Side-chain chemistry of a minibinder against a MarR family regulator

This site asks a binder to cover hydrophobic side chains while accommodating the charged ones among them. The target is a MarR family DNA-binding transcriptional regulator from the Terrabacteria group. Its helices present aromatic and aliphatic surface alongside arginines and acidic residues, and its proline-rich C-terminal tail adds a less regular edge.

Target sequence: MTQQDPRTQQDPRMQQAPRMDSPLQQMRWIGWAQRKAAEEWVRERDLSQEQAFVLGYLQRSPGAIQRDIADITRTSAASVSSLLQGLERRGLVERRAEPGNARTKRVHATDAGVALIAGFEDAMIALDDELLAPLDPGERATLQALLQKVTAELPPPTR

The starting design, a 64-residue minibinder: MKLSELKTPKEVIDAFLKSGGTEEAFAEFIKAYRDMKADPDSGMTEKDAREFLAIILQFQYLAF

This is the structural model for those sequences.
Amino acid sequence: MTQQDPRTQQDPRMQQAPRMDSPLQQMRWIGWAQRKAAEEWVRERDLSQEQAFVLGYLQRSPGAIQRDIADITRTSAASVSSLLQGLERRGLVERRAEPGNARTKRVHATDAGVALIAGFEDAMIALDDELLAPLDPGERATLQALLQKVTAELPPPTR
Amino acid sequence: MKLSELKTPKEVIDAFLKSGGTEEAFAEFIKAYRDMKADPDSGMTEKDAREFLAIILQFQYLAF
Repeated sequence: MTQQDPRTQQDPRMQQAPRMDSPLQQMRWIGWAQRKAAEEWVRERDLSQEQAFVLGYLQRSPGAIQRDIADITRTSAASVSSLLQGLERRGLVERRAEPGNARTKRVHATDAGVALIAGFEDAMIALDDELLAPLDPGERATLQALLQKVTAELPPPTR
Repeated sequence: MKLSELKTPKEVIDAFLKSGGTEEAFAEFIKAYRDMKADPDSGMTEKDAREFLAIILQFQYLAF
């Protein structure tokens, strides 16, 4: 079923131009593949992306308080409490009261939590290598140089 | 504290993790990684570069 709009009736040479094959559309396909792989990686471990993120954060910031976690995840205190409850029930995090300050609970990833998130970055790096496998080393170097030219004038990436 | 003023990979990583991960802090973190990786005198080890990349990938793909 095709929808024909008079504004899309163009020179046949223009209609034969790549519909989906511009370099930037192809870069979006690569981005989609990377995001999909990350989603599958966490799903295979029965984690939400937020839970996996919190585990990775706690691995690097043991003893974080809930406010720190709410800040870094950009979520509400209620959402953090719910995420931590789910992780705690699975033995992936634990909360410890500070000696002499029962109001402050510090959150730690357990050995099981660290083990469950282990290898995420290796998996994403391996995907990058797989995506570029059709390219020889010279082609990879050329691609990198071209992308560096394109990105040189872009503002720094933000989160 | 500005990430660009810190001298070691560990200082940059620690400061970023304490920053609350704002959009500006993440942008500074990316820039610091690129600058230190490009600078042979930065003292960045393979382990340091791997930790930077791990954090970047986790923020890019797992954070909301």

All structures and binding effects described here come from computation, and none is an experimental measurement. Each variant is made from, and compared with, the best design so far, called the template. Substitutions are always in the binder.

The first variant changes glutamine 58 to methionine in the binder's third helix, where the glutamine hydrogen-bonds to target Arg60 and rests against Phe120. Predicted affinity is higher, and this becomes the template. The methionine lies against target Phe53 and Gly56 instead, suggesting that a flexible nonpolar chain here is worth more than the hydrogen bond it displaces.

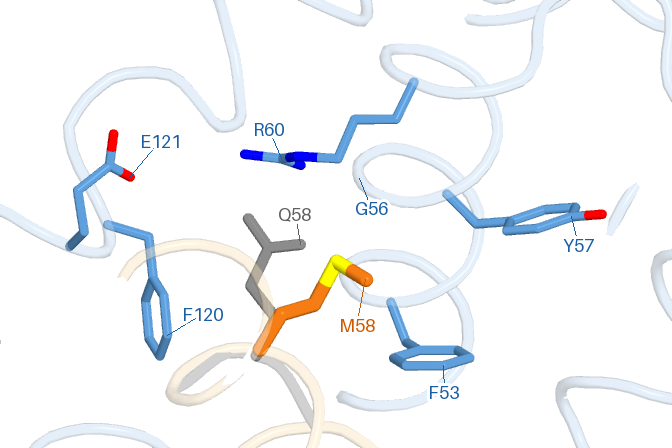
Glutamine 58 to methionine, with the old side chain gray, the new one orange, and target residues including Phe53, Gly56 and Arg60 blue. Dashes in these pictures mark polar contacts in a single prediction; only those that persist from model to model count as bonds in the text.

Glutamate 23 to aspartate, in the second helix, comes with leucine 53 to glutamine, in the third. The glutamate forms a salt bridge with target Arg74 and touches Thr158, while the leucine meets target Ile125. The pair ranks higher and is carried forward. Aspartate keeps both partners, glutamine only grazes Ile125, and binder Lys31, Leu57 and Met58 gain contacts with target Pro156, Met124 and Tyr57, respectively. The binder may sit closer, though this variant cannot show which substitution is responsible.

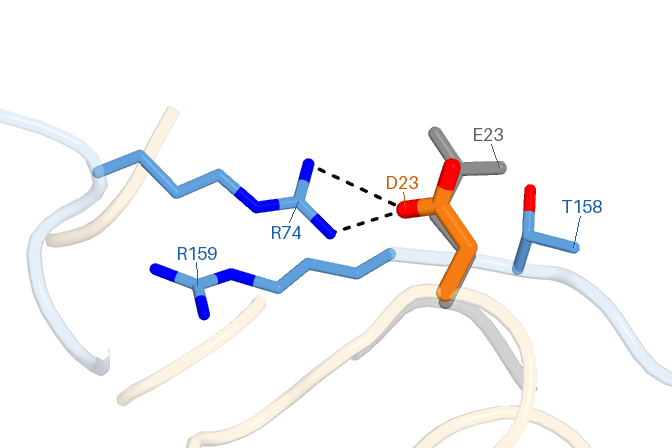
Glutamate 23 to aspartate, with target Arg74, Thr158 and Arg159.

Arginine 34 to serine is paired with tyrosine 61 to phenylalanine. The arginine brushes target Thr151 and Ala152; the tyrosine hydrogen-bonds to target Gln34 and lies against it, Arg35, Ala38 and Phe120. Predicted affinity is about the same, so the template stays. Phenylalanine keeps most of that packing and a backbone hydrogen bond to target Gln49, although some binder contacts with the target's tail disappear. The hydroxyl appears dispensable.

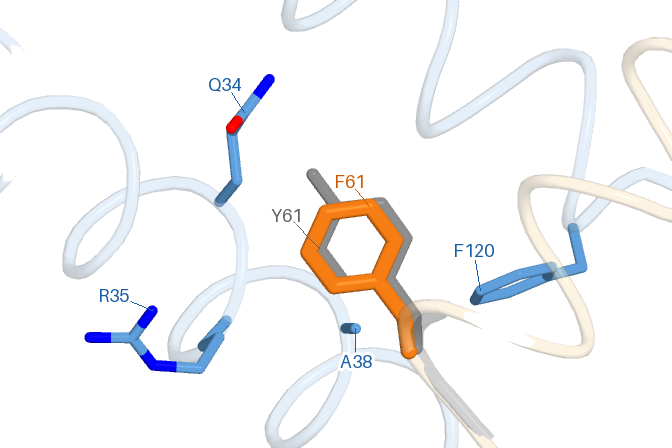
Tyrosine 61 to phenylalanine, with target Gln34, Arg35, Ala38 and Phe120.

At the end of the third helix, leucine 62 to phenylalanine accompanies alanine 63 to leucine. Both old residues touch target Phe53, and the leucine also meets Ala52 and Phe120. Together the substitutions are expected to enhance affinity, and both enter the template. Binder Phe62 adds target Val42 and Gln49, and binder Leu63 adds Thr73 and Arg159. Binder Phe64 takes over tail contacts from binder Phe26, while binder Gly21 loses its backbone hydrogen bond to target Arg159. The larger side chains probably fill space left open before.

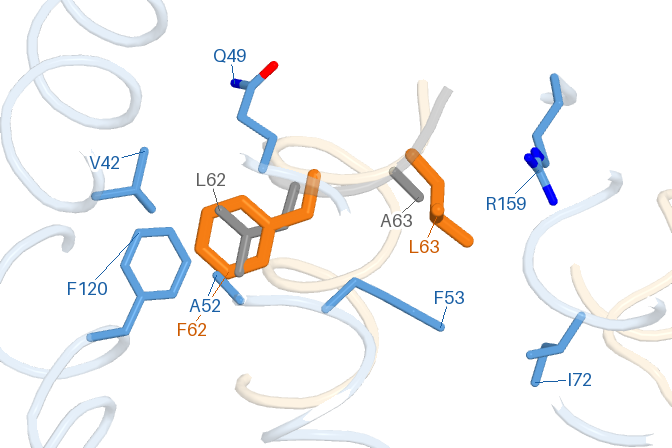
Leucine 62 to phenylalanine and alanine 63 to leucine, with target Val42, Gln49, Phe53, Phe120 and Arg159.

The next variant combines threonine 22 to serine with aspartate 35 to asparagine. The threonine, in a loop, skims target Arg74, and the aspartate, in the second helix, has no stable target partner. It ranks about level with the template and is set aside. Binder Gly21 regains its bond to target Arg159, but neither new side chain adds a contact, which may explain the indifference.

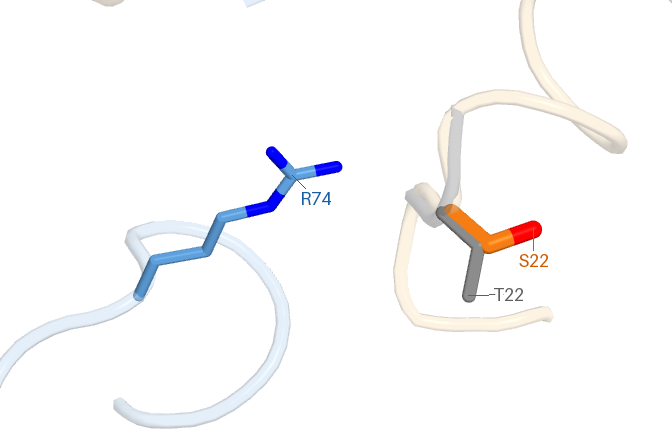
Threonine 22 to serine, from the paired variant, beside target Arg74.

Threonine 22 to serine is also made alone, again replacing a residue at the fringe of target Arg74. Predicted affinity is essentially unchanged, as is the template. The contacts match those of the paired variant, implying that the substitution at binder position 35 has little effect either.

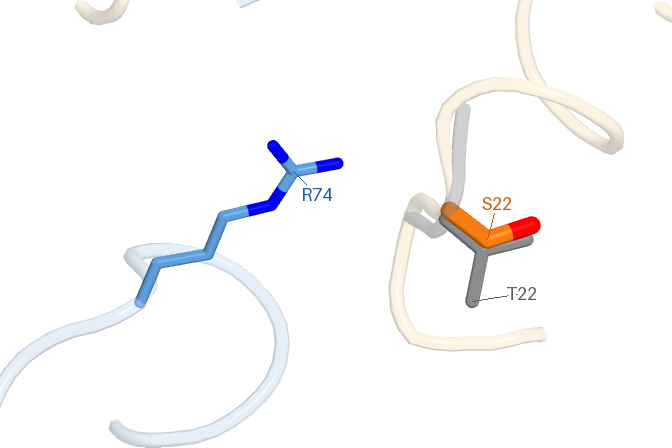
Threonine 22 to serine alone, beside target Arg74.

In the third helix, arginine 50 to lysine joins alanine 54 to phenylalanine. The arginine makes a salt bridge with target Asp122, and the alanine sits against target Glu121. This variant ranks lower and is dropped. Lysine fails to keep the bridge, and the phenylalanine turns toward target Gly56 and Arg60. Either the lost charge pair or the added bulk could be the cost.

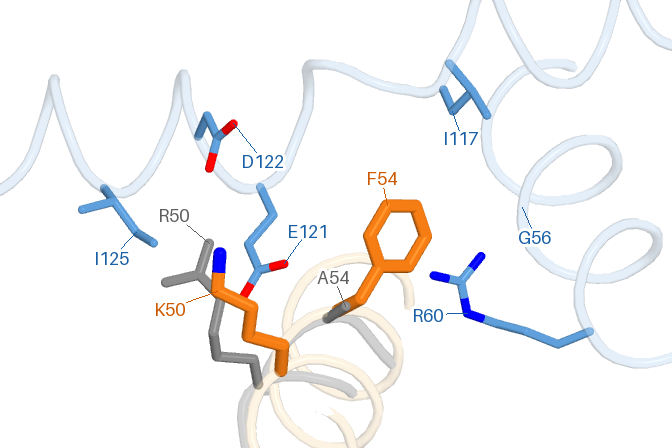
Arginine 50 to lysine and alanine 54 to phenylalanine, with target Gly56, Arg60, Glu121 and Asp122.

Leucine 63 to tyrosine replaces a side chain nestled among target Phe53, Thr73 and Arg159. Predicted affinity is lower, so leucine stays. The tyrosine leaves those partners for a glancing contact with target Glu50, and binder Phe64 loses target Thr158 and Arg159. The long, rigid ring probably does not fit where leucine does.

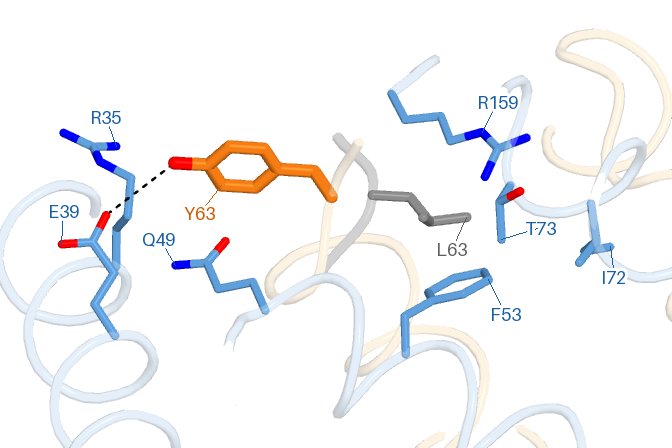
Leucine 63 to tyrosine, with target Phe53, Ile72, Thr73 and Arg159.

Aspartate 23 to glutamate restores the starting residue. In the current template, the aspartate pairs with target Arg74, touches Thr158 and hydrogen-bonds to the backbone of Arg159. The reversal is expected to reduce affinity and is not kept. Glutamate retains only the Thr158 contact. Since the charge is the same, the shorter chain seems to place its carboxylate better.

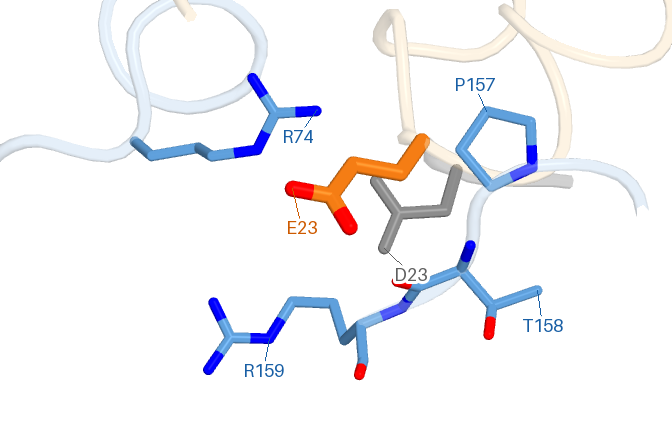
Aspartate 23 to glutamate, with target Arg74, Thr158 and Arg159.

Isoleucine 55 to glutamate alters a third-helix residue that leans on target Arg60. The variant ranks lower, leaving the template as it is. The glutamate forms a salt bridge with Arg60, but binder Glu51 loses its own. One bridge apparently just replaces another, with the added expense of stripping water from a new charge.

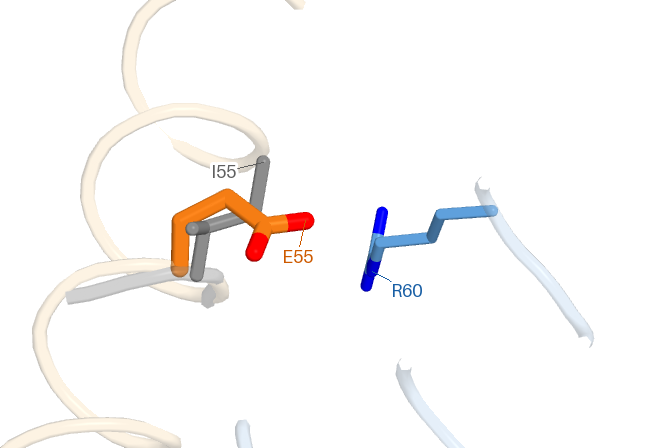
Isoleucine 55 to glutamate, beside target Arg60.

Leucine 17 to glutamine, in the first helix, is combined with alanine 54 to arginine. The leucine covers target Tyr57 and Arg60, and the alanine meets target Glu121. Predicted affinity is far lower, and both are discarded. The new residues make only marginal contact, while binder Ile55 loses target Arg60 and binder Leu63 loses target Thr73. New polar interactions elsewhere seem unable to repay the lost packing, though the two substitutions cannot be judged separately.

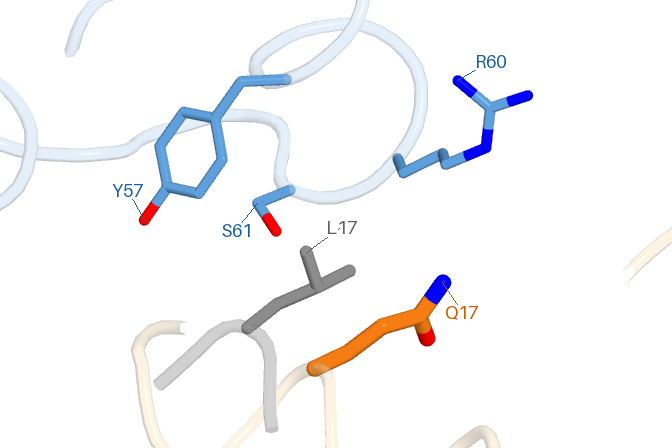
Leucine 17 to glutamine, with target Tyr57, Arg60 and Ser61.

Aspartate 23 to asparagine comes with phenylalanine 62 to serine. The aspartate links target Arg74 and the tail, and the ring contacts target Val42, Gln49, Ala52, Phe53 and Phe120. The pair ranks far lower and is rejected. Asparagine offers Arg74 a hydrogen bond in place of the salt bridge, serine reaches only Phe53, and binder Leu63 loses target Phe53 and Thr73. An emptied hydrophobic pocket and the missing charge may both contribute.

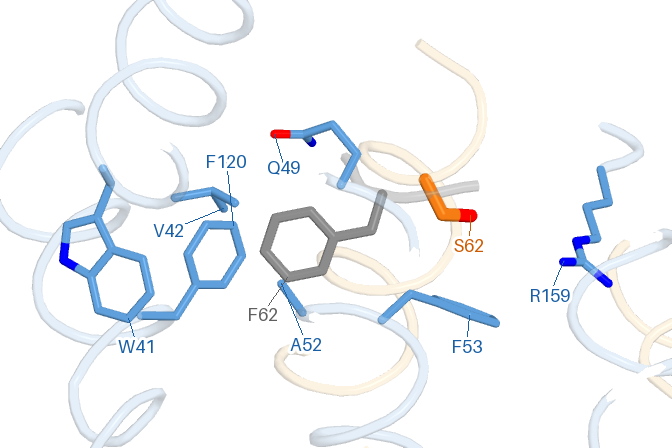
Phenylalanine 62 to serine, with target Val42, Gln49, Ala52, Phe53 and Phe120.

At the binder's C terminus, leucine 63 to lysine accompanies phenylalanine 64 to leucine. The old leucine touches target Phe53, Thr73 and Arg159, and the phenylalanine lies along target Pro157 to Arg159. The combination is expected to reduce affinity and is not adopted. Lysine keeps only Phe53, and the new leucine moves to target Glu50. Both residues leave the tail, perhaps partly because a positive charge is unwelcome near Arg159.

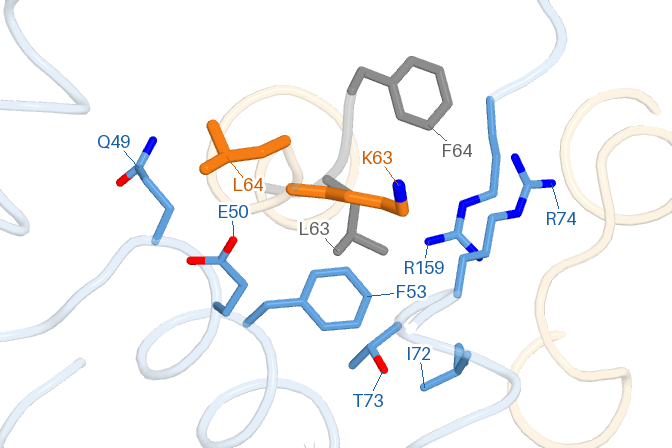
Leucine 63 to lysine and phenylalanine 64 to leucine, with target Glu50, Phe53, Thr73 and Arg159.

Glutamine 60 to histidine changes a third-helix residue in faint contact with target Arg35 and Pro157. The ranking hardly moves, and glutamine is retained. Histidine merely brushes Arg35, consistent with a position peripheral to the interface.

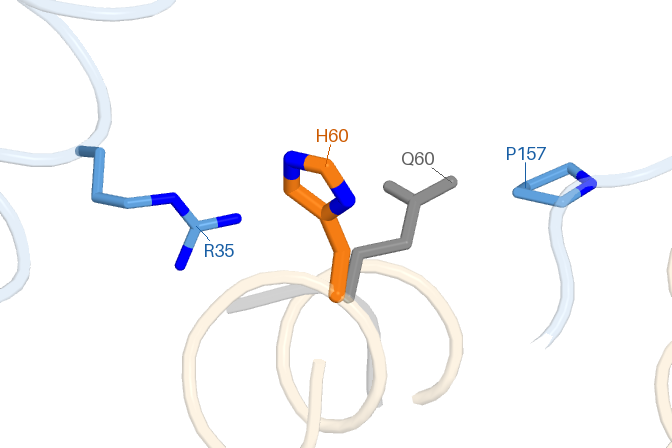
Glutamine 60 to histidine, with target Arg35 and Pro157.

Glycine 20 to valine falls in the loop after the first helix, where the glycine just reaches target Asp71 and Ile72. Predicted affinity is lower, so glycine remains. Valine settles against Asp71 and binder Met58 gains target Tyr57, so the contacts do not explain the result. A branched residue may strain a turn that suits glycine.

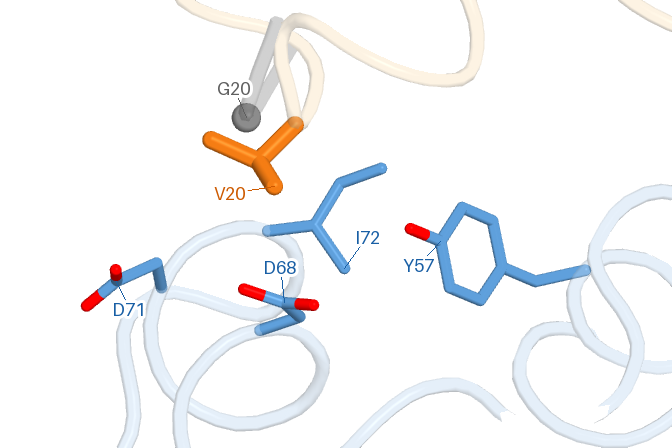
Glycine 20 to valine, with target Tyr57, Asp71 and Ile72.

Phenylalanine 26 to leucine is paired with phenylalanine 62 to glutamine. The former ring, in the second helix, grazes target Pro157; the latter occupies the pocket around target Val42, Phe53 and Phe120. This variant is expected to reduce affinity greatly and is dropped. Leucine meets target Thr158, but glutamine abandons the pocket for target Arg159. Binder Leu63 also loses packing, and binder Arg50 its salt bridge. As with serine, a polar residue at position 62 is the likely cause, though neither variant isolates it.

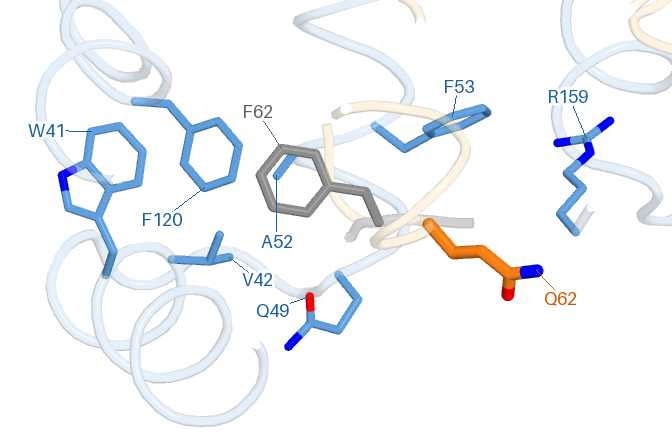
Phenylalanine 62 to glutamine, with target Val42, Phe53, Phe120 and Arg159.

Arginine 50 to tyrosine is combined with tyrosine 61 to methionine. The arginine pairs with target Asp122, and the old tyrosine spans target Gln34, Arg35, Ala38, Phe120 and Met124. Predicted affinity is about the same, and the template stands. The new tyrosine hydrogen-bonds to Asp122 and rests on target Glu121, while methionine keeps Ala38 and Phe120. Both positions seem to accept substitutes that preserve some contact, although opposing effects could be cancelling.

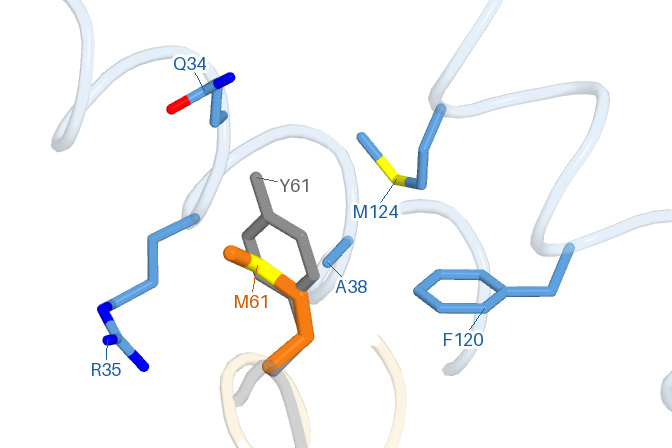
Tyrosine 61 to methionine, with target Gln34, Arg35, Ala38, Phe120 and Met124.

The best design overall comes from the fourth variant and carries Asp23, Gln53, Met58, Phe62 and Leu63. It ranks far higher than the start, and its interface is predicted with confidence.

Final sequence: MKLSELKTPKEVIDAFLKSGGTDEAFAEFIKAYRDMKADPDSGMTEKDAREFQAIILMFQYFLF

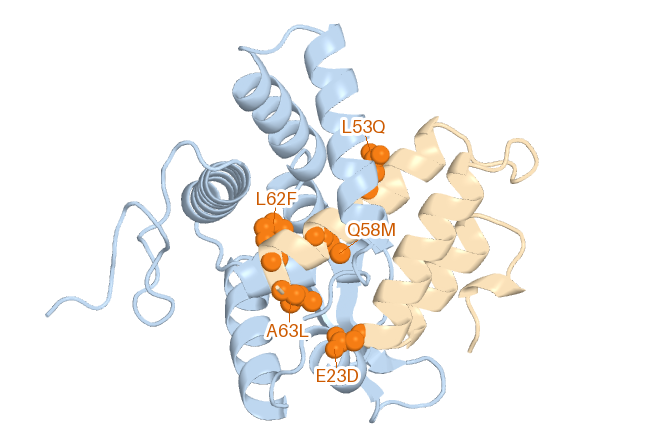
The final complex, with the target pale blue, the binder pale orange, and side chains that differ from the start as orange spheres.

The predictions favor a binder whose third helix surrounds target Phe53 with nonpolar side chains: methionine at 58, phenylalanine at 62 and leucine at 63, beside the unvaried phenylalanine at 59. Binder Leu17 and Phe64 extend the packing to target Tyr57 and the tail, although the evidence for positions 17, 62 and 64 comes only from paired substitutions. Among polar contacts, the predictions favor a short acid at binder position 23 facing target Arg74, and are consistent with keeping binder Glu51 paired with target Arg60 and a partner for target Asp122 at position 50.

Binder position 61 appears to accept several large, mostly nonpolar residues, and positions 22, 34, 35 and 60 look tolerant of the changes tried. The predictions disfavor tyrosine at 63, glutamate at 23 or 55, and valine at 20. With less certainty about the individual cause, they also argue against polar residues at 17 or 62, lysine at 63 and bulky side chains at 54.